Q: The target is an antibiotic biosynthesis monooxygenase from Gammaproteobacteria: MFIVTVVFEIKPEKLQNFMTEMLLQADNSLLLEPDCHQFDVCQETDEPNRVFLYEVYSNEPAFQVHLASEHFATFSAHTHEWINEKTVNTWLRS

The starting binder is an antibody Fv, numbered sequentially along each chain: VH: QVQLQESGAEVMKPGASVKISCKATGYIFKAYYIEWMKQRPGGGLEYIGEIQIRTGTTYYNEKFKGKATFTADTSSNTAYMQLSSLTSEDSAVYYCARLSGLKDYWGQGTTLTVSS VL: DIELTQSPATLSVTPGDSVSLSCRASQSVSDFLHWYQQKSHEPPRLLIKYASTLASGIPSRFSGSGSGTDFTLSINSVETEDFGMYFCGQLYSISKTFGGGTKLEIK

Structure prediction before any mutation:
Amino acid sequence: MFIVTVVFEIKPEKLQNFMTEMLLQADNSLLLEPDCHQFDVCQETDEPNRVFLYEVYSNEPAFQVHLASEHFATFSAHTHEWINEKTVNTWLRS
Amino acid sequence: QVQLQESGAEVMKPGASVKISCKATGYIFKAYYIEWMKQRPGGGLEYIGEIQIRTGTTYYNEKFKGKATFTADTSSNTAYMQLSSLTSEDSAVYYCARLSGLKDYWGQGTTLTVSS
Amino acid sequence: DIELTQSPATLSVTPGDSVSLSCRASQSVSDFLHWYQQKSHEPPRLLIKYASTLASGIPSRFSGSGSGTDFTLSINSVETEDFGMYFCGQLYSISKTFGGGTKLEIK
């Protein structure tokens, strides 16, 4: 399994808007991508503007399919102005 | 294949309201947004706004707040735009669309004529 | 709102000519700029996505370039089916906007 983690730093005044879009994107990945197996959206307990994603794909090509999807393009277009920072890491599940 | 089918042309009097429908087929309706555009004869496209089908969340361009209202019916896969307090400035072709910047799908357009 | 200014308003050309259409944004839209073709009584058709990527089914005589604020649509060797209106549109902002259009017409 190919694991992707993402940490966002979101502008406080846009947090609710971002969460609406992020949850739609998570649901779409699970619904529309056969090789997306898990997509968790989490907020840091003491800093809710820090949003953490835990994503599970069959392999790296499956993650590339996710990055090329219409629903990811829509998410990016709607949210890019609200993001202060985005950090992406990839992992192999042992 | 993805299709967006709009309701037929409308002729209305000033002060009336009209409801334009947009029936979606060929995809999972609630996974996407429906966007609405206005185009006057010989003119460019104006973005009215959008509805996120899954949640019913709407965004309206400031110019159209109070003019346009978006709703959707997930049981019939149909989005709606109501235009209120019609004037001659509302005479145009109205499009529904599913826009992503990767693949775009447009309805055929609904011609609205507002005349006394 | 981000204003898109297209120029020229009209291009009169003979089939076989090569042309370029300009779109300028009032502020950066990164590469979230798309080009559309519209023929009379038809909805717009996506030609170029993300400034430079050819949309599916679009002939290779169409190409796009630019980023930020200045964008160009090019048509190499215009064919008779290419006459019509061309719009740029930005999907960078939630408040999407379109240019006023360039009419491509036969000379």
């Amino acid at each position: 399994m190919f694991i992707v983690t993402v940490v966002f730093e979101i502008k406080p005044e846009k947090l609710q808007n971002f969460m609406t879009e992020m949850l739609l994107q998570a649901d779409n990945s699970l619904l529309l991508e056969p090789d997306c197996h898990q997509f968790d959206v989490c907020q840091e307990t003491d800093e809710p503007n820090r949003v953490f994603l835990y994503e599970v794909y069959s392999n790296e090509p499956a993650f590339q399919v996710h990055l090329a999807s219409e629903h990811f393009a829509t998410f990016s277009a709607h949210t890019h102005e609200w993001i202060n920072e985005k950090t992406v890491n990839t992992w192999l599940r042992s | 294949q993805v299709q967006l089918q709009e309701s037929g042309a409308e002729v209305m009097k000033p002060g009336a309201s009209v409801k334009i429908s947009c029936k979606a087929t060929g995809y999972i309706f609630k996974a996407y947004y429906i966007e609405w555009m206005k185009q006057r004869p010989g003119g460019g496209l104006e973005y009215i706004g959008e509805i996120q089908i899954r949640t019913g969340t709407t965004y309206y361009n400031e110019k159209f707040k109070g003019k346009a209202t978006f709703t959707a019916d997930t049981s019939s896969n149909t989005a709606y735009m109501q235009l209120s307090s019609l004037t001659s400035e509302d005479s145009a072709v109205y499009y529904c669309a599913r826009l992503s910047g990767l693949k775009d799908y447009w309805g055929q357009g609904t011609t609205l004529t507002v005349s006394s | 709102d981000i204003e898109l200014t297209q120029s020229p308003a009209t291009l009169s050309v003979t089939p076989g000519d090569s042309v370029s259409l300009s779109c300028r944004a009032s502020q950066s839209v990164s590469d979230f700029l798309h080009w559309y073709q519209q023929k009379s009584h038809e909805p717009p058709r996506l030609l170029i996505k993300y400034a430079s990527t050819l949309a599916s089914g679009i002939p290779s005589r169409f190409s796009g370039s630019g980023s930020g604020t200045d964008f160009t649509l090019s048509i190499n060797s215009v064919e008779t089916e290419d006459f019509g209106m061309y719009f740029c549109g930005q999907l960078y902002s939630i408040s999407k906007t379109f240019g006023g259009g360039t009419k491509l017409e036969i000379k």

What is the site like?

A: It is helical. Target L24 and L31 offer hydrophobic surface, E21, D27 and E70 negative charge, and N28, H78 and H80 hydrogen-bond partners. Binder residues are marked VH or VL; all others are the target's. Every structure and every effect on binding here is computed, not measured.

Q: What does VH Y32Q/E50H/S100R do?

A: VH Y32 grazes L32 and E70, VH E50 grazes H78, and VH S100 rests against E70. The design scores far below the start, which remains the baseline. No reliable pose emerges, so the cause is unclear.

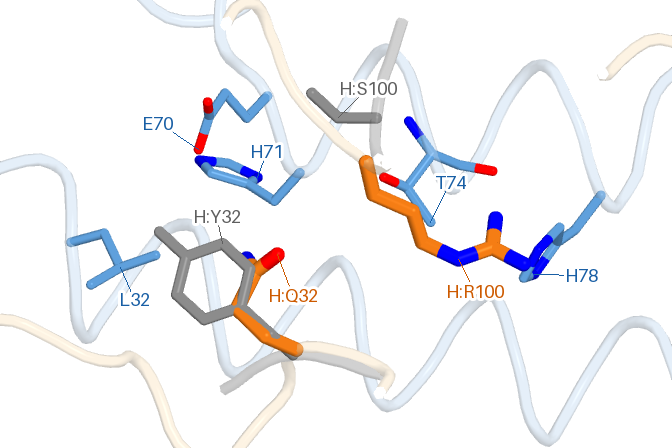
VH S100R/Y32Q overlaid on the earlier pose near target L32, E70, H71, T74 and H78, with old side chains gray, new ones orange and target residues blue. In every panel, a dashed line is a polar contact in that particular model; the discussion ignores those that don't recur across predictions.

Q: And VH K30I?

A: VH K30 has no lasting target contact. Predicted affinity is about unchanged, and the baseline stays. Isoleucine finds no partner either, which probably explains the tie.

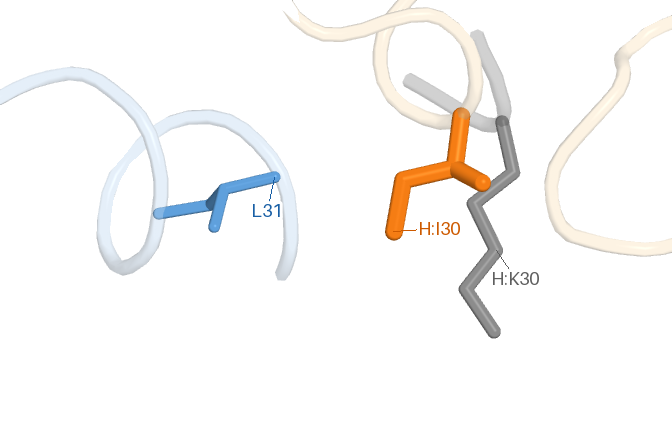
VH K30I near target L31.

Q: What about VH S100N/L102T with VL Y92V?

A: VH S100 touches E70, VH L102 covers E70 and A73, and VL Y92 lies against H80 with a backbone hydrogen bond. This is a large predicted loss, with no dependable pose. Shrinking the leucine and tyrosine may remove useful packing, but no swap is isolated.

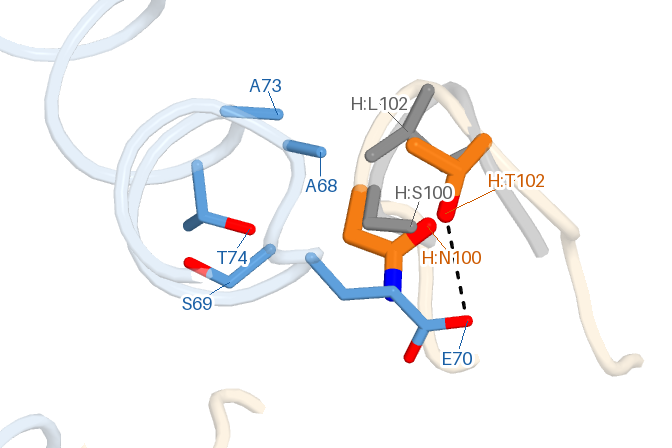
VH S100N/L102T near target E70, A73 and T74.

Q: How does VH A31L/L99Y fare?

A: VH A31 has a backbone hydrogen bond with N28, and VH L99 brushes T74. The design comes out far behind in the prediction and cannot be placed confidently. The larger side chains may not fit.

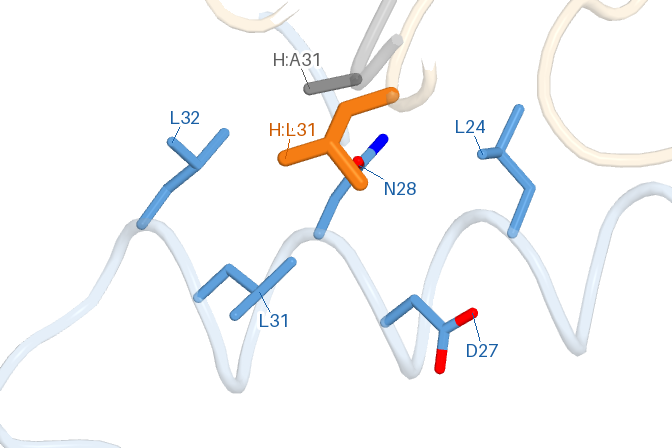
VH A31L near target D27, N28 and L31.

Q: And VH I28V/Y32E?

A: VH I28 sits against L31, while VH Y32 skims L32 and E70. The design scores above the baseline and replaces it. VH V28 just reaches L32, and VH E32 has no stable contact. The pose shifts: VH F29 meets H71, and VH K30 gains a salt bridge to D27 and a backbone hydrogen bond to N28. VH A31, VH Q52 and VH S100 lose their contacts with N28, L24 and E70, respectively. The benefit may come from this repositioning.

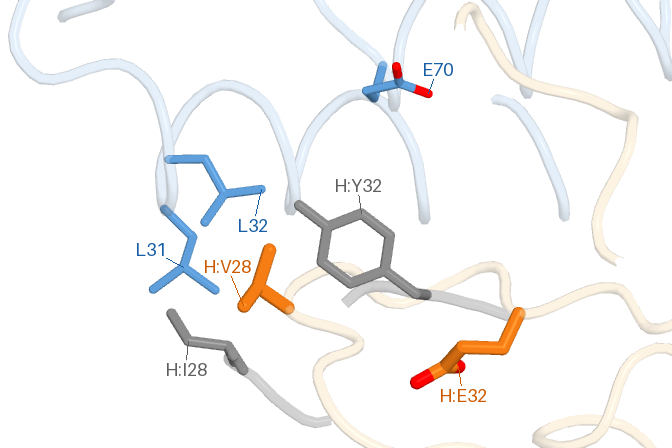
VH I28V/Y32E near target L31, L32 and E70.

Q: What happens with VH K30E?

A: VH K30 now touches L24 besides bonding to D27 and N28. Predicted affinity is higher, making this the baseline. The glutamate holds no steady contact, but VH A31 regains N28, VH Q52 regains L24, and VH E32 hydrogen-bonds to T74. These plausibly outweigh the lost lysine contacts, along with those of VH F29 to H71 and VL I94 to E81.

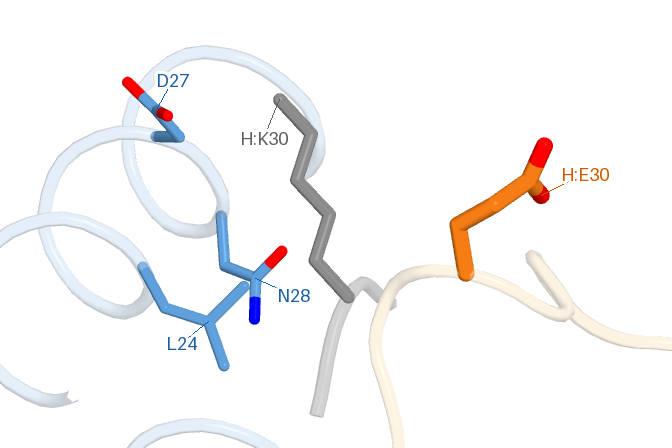
VH K30E near target L24, D27 and N28.

Q: And VH E50S/S100T?

A: VH E50 hydrogen-bonds to H78, and VH S100 rests on T74. By the model, this design is much less likely to bind. VH T100 hydrogen-bonds to T74 and VH R98 pairs with E70, but VH S50 loses H78, and VH T55 leaves T20 and L24. Serine may be too short to replace the glutamate.

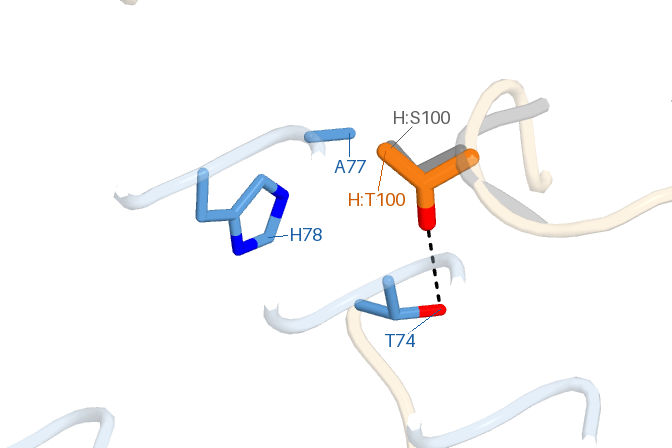
VH S100T near target T74, A77 and H78.

Q: What about VH E32F/S100T/K103N?

A: VH E32 hydrogen-bonds to T74, VH S100 touches it, and VH K103 has a backbone hydrogen bond with E70. The result is a predicted gain, and all three swaps carry forward. VH F32 nestles against L32, E70 and H71. E70 gains a hydrogen bond from VH T100, packing from VH N103 and a salt bridge from VH R98, though it loses a backbone bond with VH L102. Aromatic packing and this polar network probably share the credit.

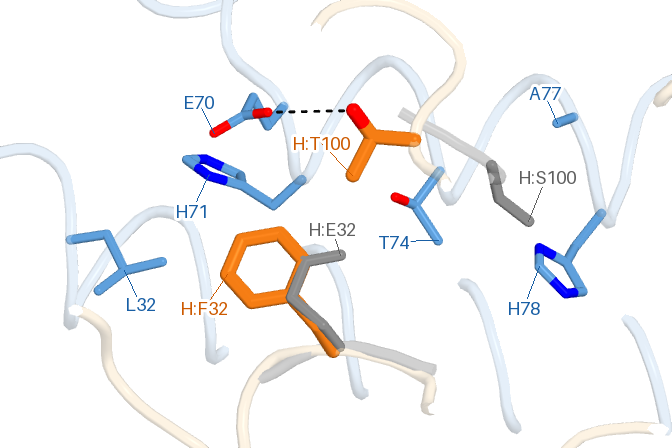
VH E32F/S100T near target L32, E70, H71 and T74.

Q: How does VH Q52A/T55N/T57V do?

A: VH Q52 lies against L24, VH T55 against T20 and L24, and VH T57 grazes T20. It scores far below the baseline. The replacements make only glancing contacts, while VH F32 loses packing with L32 and VH E50 with H78. Uncovering hydrophobic L24 is a plausible cost.

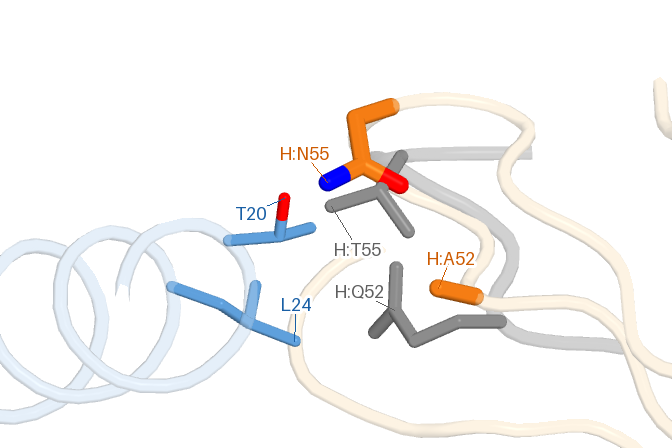
VH T55N/Q52A near target T20 and L24.

Q: And VH Q52M/N103R?

A: VH Q52 contacts L24, and VH N103 contacts E70. Predicted affinity is much lower. Methionine reaches both T20 and L24, but arginine hardly meets E70, and the VH T100 hydrogen bond disappears. VH F32 and VH E50 lose the same packing again. A disturbed E70 network may outweigh the extra hydrophobic contact.

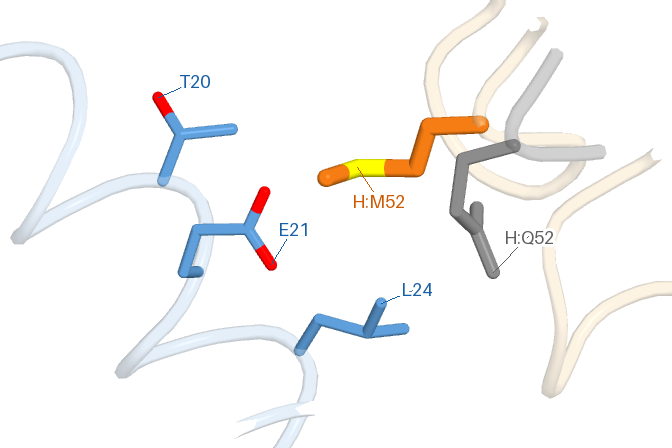
VH Q52M near target T20, E21 and L24.

Q: What of VH I53P with VL F32Y/L91F?

A: VH I53 has no persistent contact, VL F32 lies on A77 and H80, and VL L91 brushes A77. The design comes out ahead in the prediction and becomes the baseline. VL Y32 keeps both contacts, and VL F91 settles against A77. VH Y59 gains H78 and a hydrogen bond to E21, VH R54 trades L24 and N28 for packing against D27, and VH Y33 leaves T74. The proline stays off the target but might reshape its loop; no swap can be credited alone.

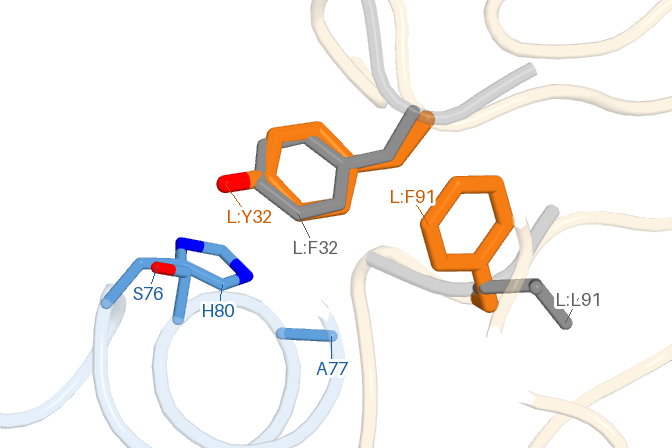
VL F32Y/L91F near target S76, A77 and H80.

Q: And VH Q52T/R98N?

A: VH Q52 touches L24, and VH R98 forms a salt bridge with E70. The predicted loss is large. Threonine scarcely reaches L24, asparagine has no steady partner, and contacts with E21 and D27 thin out. New bonds to N28 and T74 apparently cannot replace the charge pair and packing.

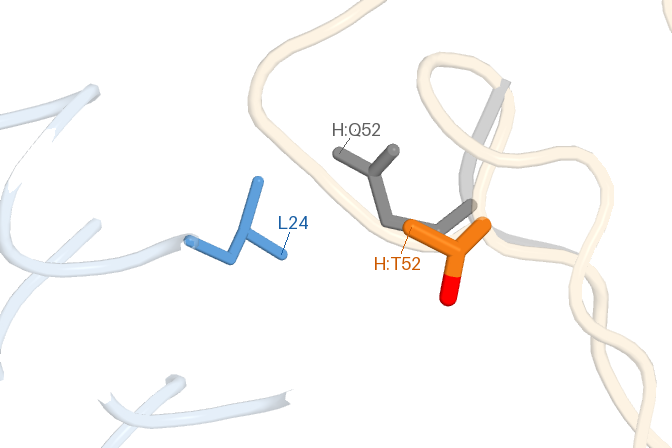
VH Q52T beside target L24.

Q: What does the reversal VL F91L show?

A: VL F91 rests on A77. The design scores about level, so the baseline keeps phenylalanine. Leucine only skims A77, suggesting that this packing contributes little.

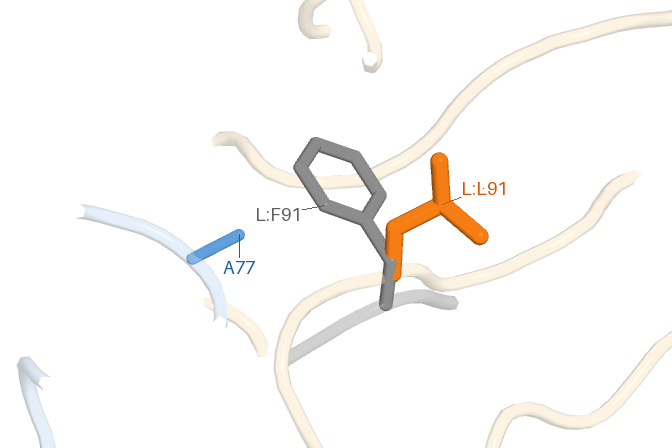
VL F91L beside target A77.

Q: And VH F32V/Q52L/R54V?

A: VH F32 contacts L32, E70 and H71, VH Q52 contacts L24, and VH R54 forms a salt bridge with D27. The model finds this design far less likely to bind and gives no trustworthy pose. Removing both the ring and the charge could explain it.

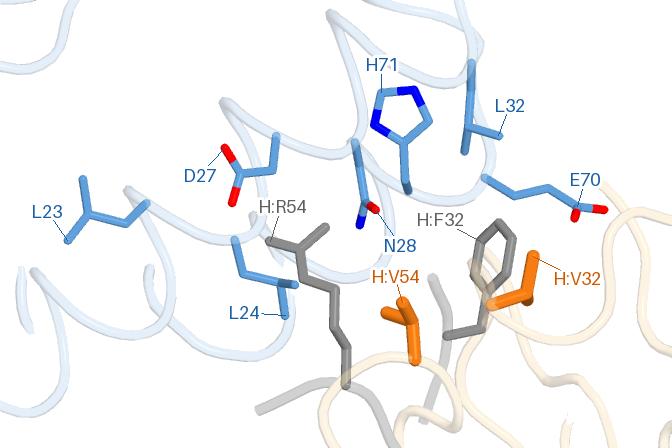
VH F32V/R54V near target L24, D27, L32, E70 and H71.

Q: How about VL Y32N?

A: VL Y32 covers A77 and H80. The prediction is essentially a tie, and the baseline stands. Asparagine merely grazes A77, VL F91 leaves A77 and VL Y92 leaves E81, while VH Y33 regains T74. This patch seems tolerant.

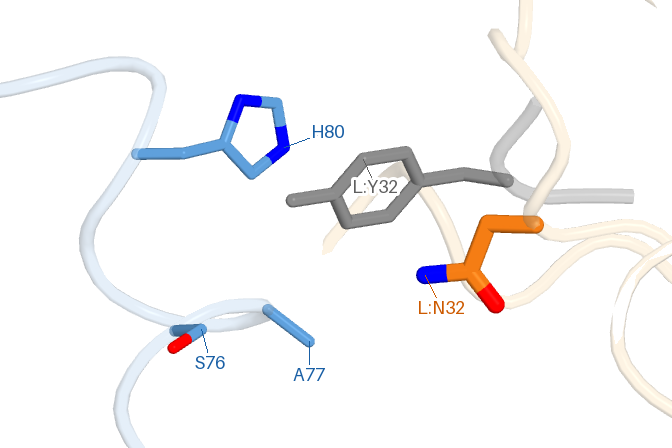
VL Y32N near target S76, A77 and H80.

Q: Which design is best overall?

A: It carries VH I28V/K30E/Y32F/I53P/S100T/K103N and VL F32Y/L91F, and scores far above the start, with a confidently predicted interface: VH: QVQLQESGAEVMKPGASVKISCKATGYVFEAFYIEWMKQRPGGGLEYIGEIQPRTGTTYYNEKFKGKATFTADTSSNTAYMQLSSLTSEDSAVYYCARLTGLNDYWGQGTTLTVSS VL: DIELTQSPATLSVTPGDSVSLSCRASQSVSDYLHWYQQKSHEPPRLLIKYASTLASGIPSRFSGSGSGTDFTLSINSVETEDFGMYFCGQFYSISKTFGGGTKLEIK

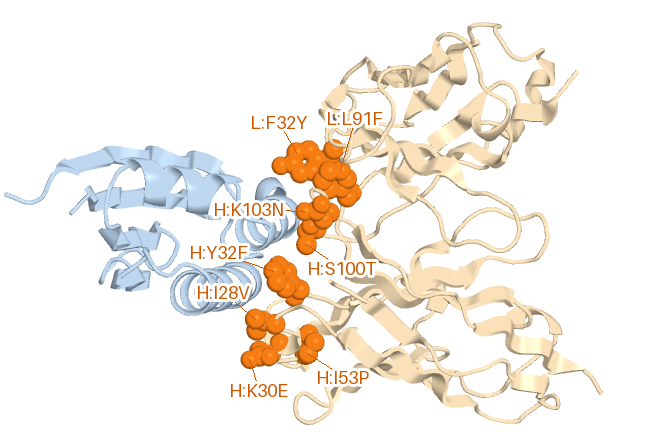
The final complex, with the target pale blue, the binder pale orange and side chains that differ from the start as orange spheres.

Q: What does this target want from a binder?

A: The predictions favor partners for its acidic residues: VH R54 for D27, tyrosines at VH 33 and VH 59 for E21, and VH R98 for E70, supported by VH L102 and the compact, polar VH T100 and VH N103. They also favor phenylalanine at VH 32 against L32 and H71, glutamate at VH 50 for H78, glutamine at VH 52 over L24, a small VH 31 beside N28, and VL Y92 at H80. Most of this is inferred from contacts and grouped swaps.

Single swaps suggest that glutamate suits VH 30 better than lysine, even at the cost of a salt bridge, and that the rings at VL 32 and VL 91 are individually dispensable. The predictions argue against combinations that enlarge VH 31 and VH 99, trim the side chains over L24, or strip partners from D27, E70 or H78.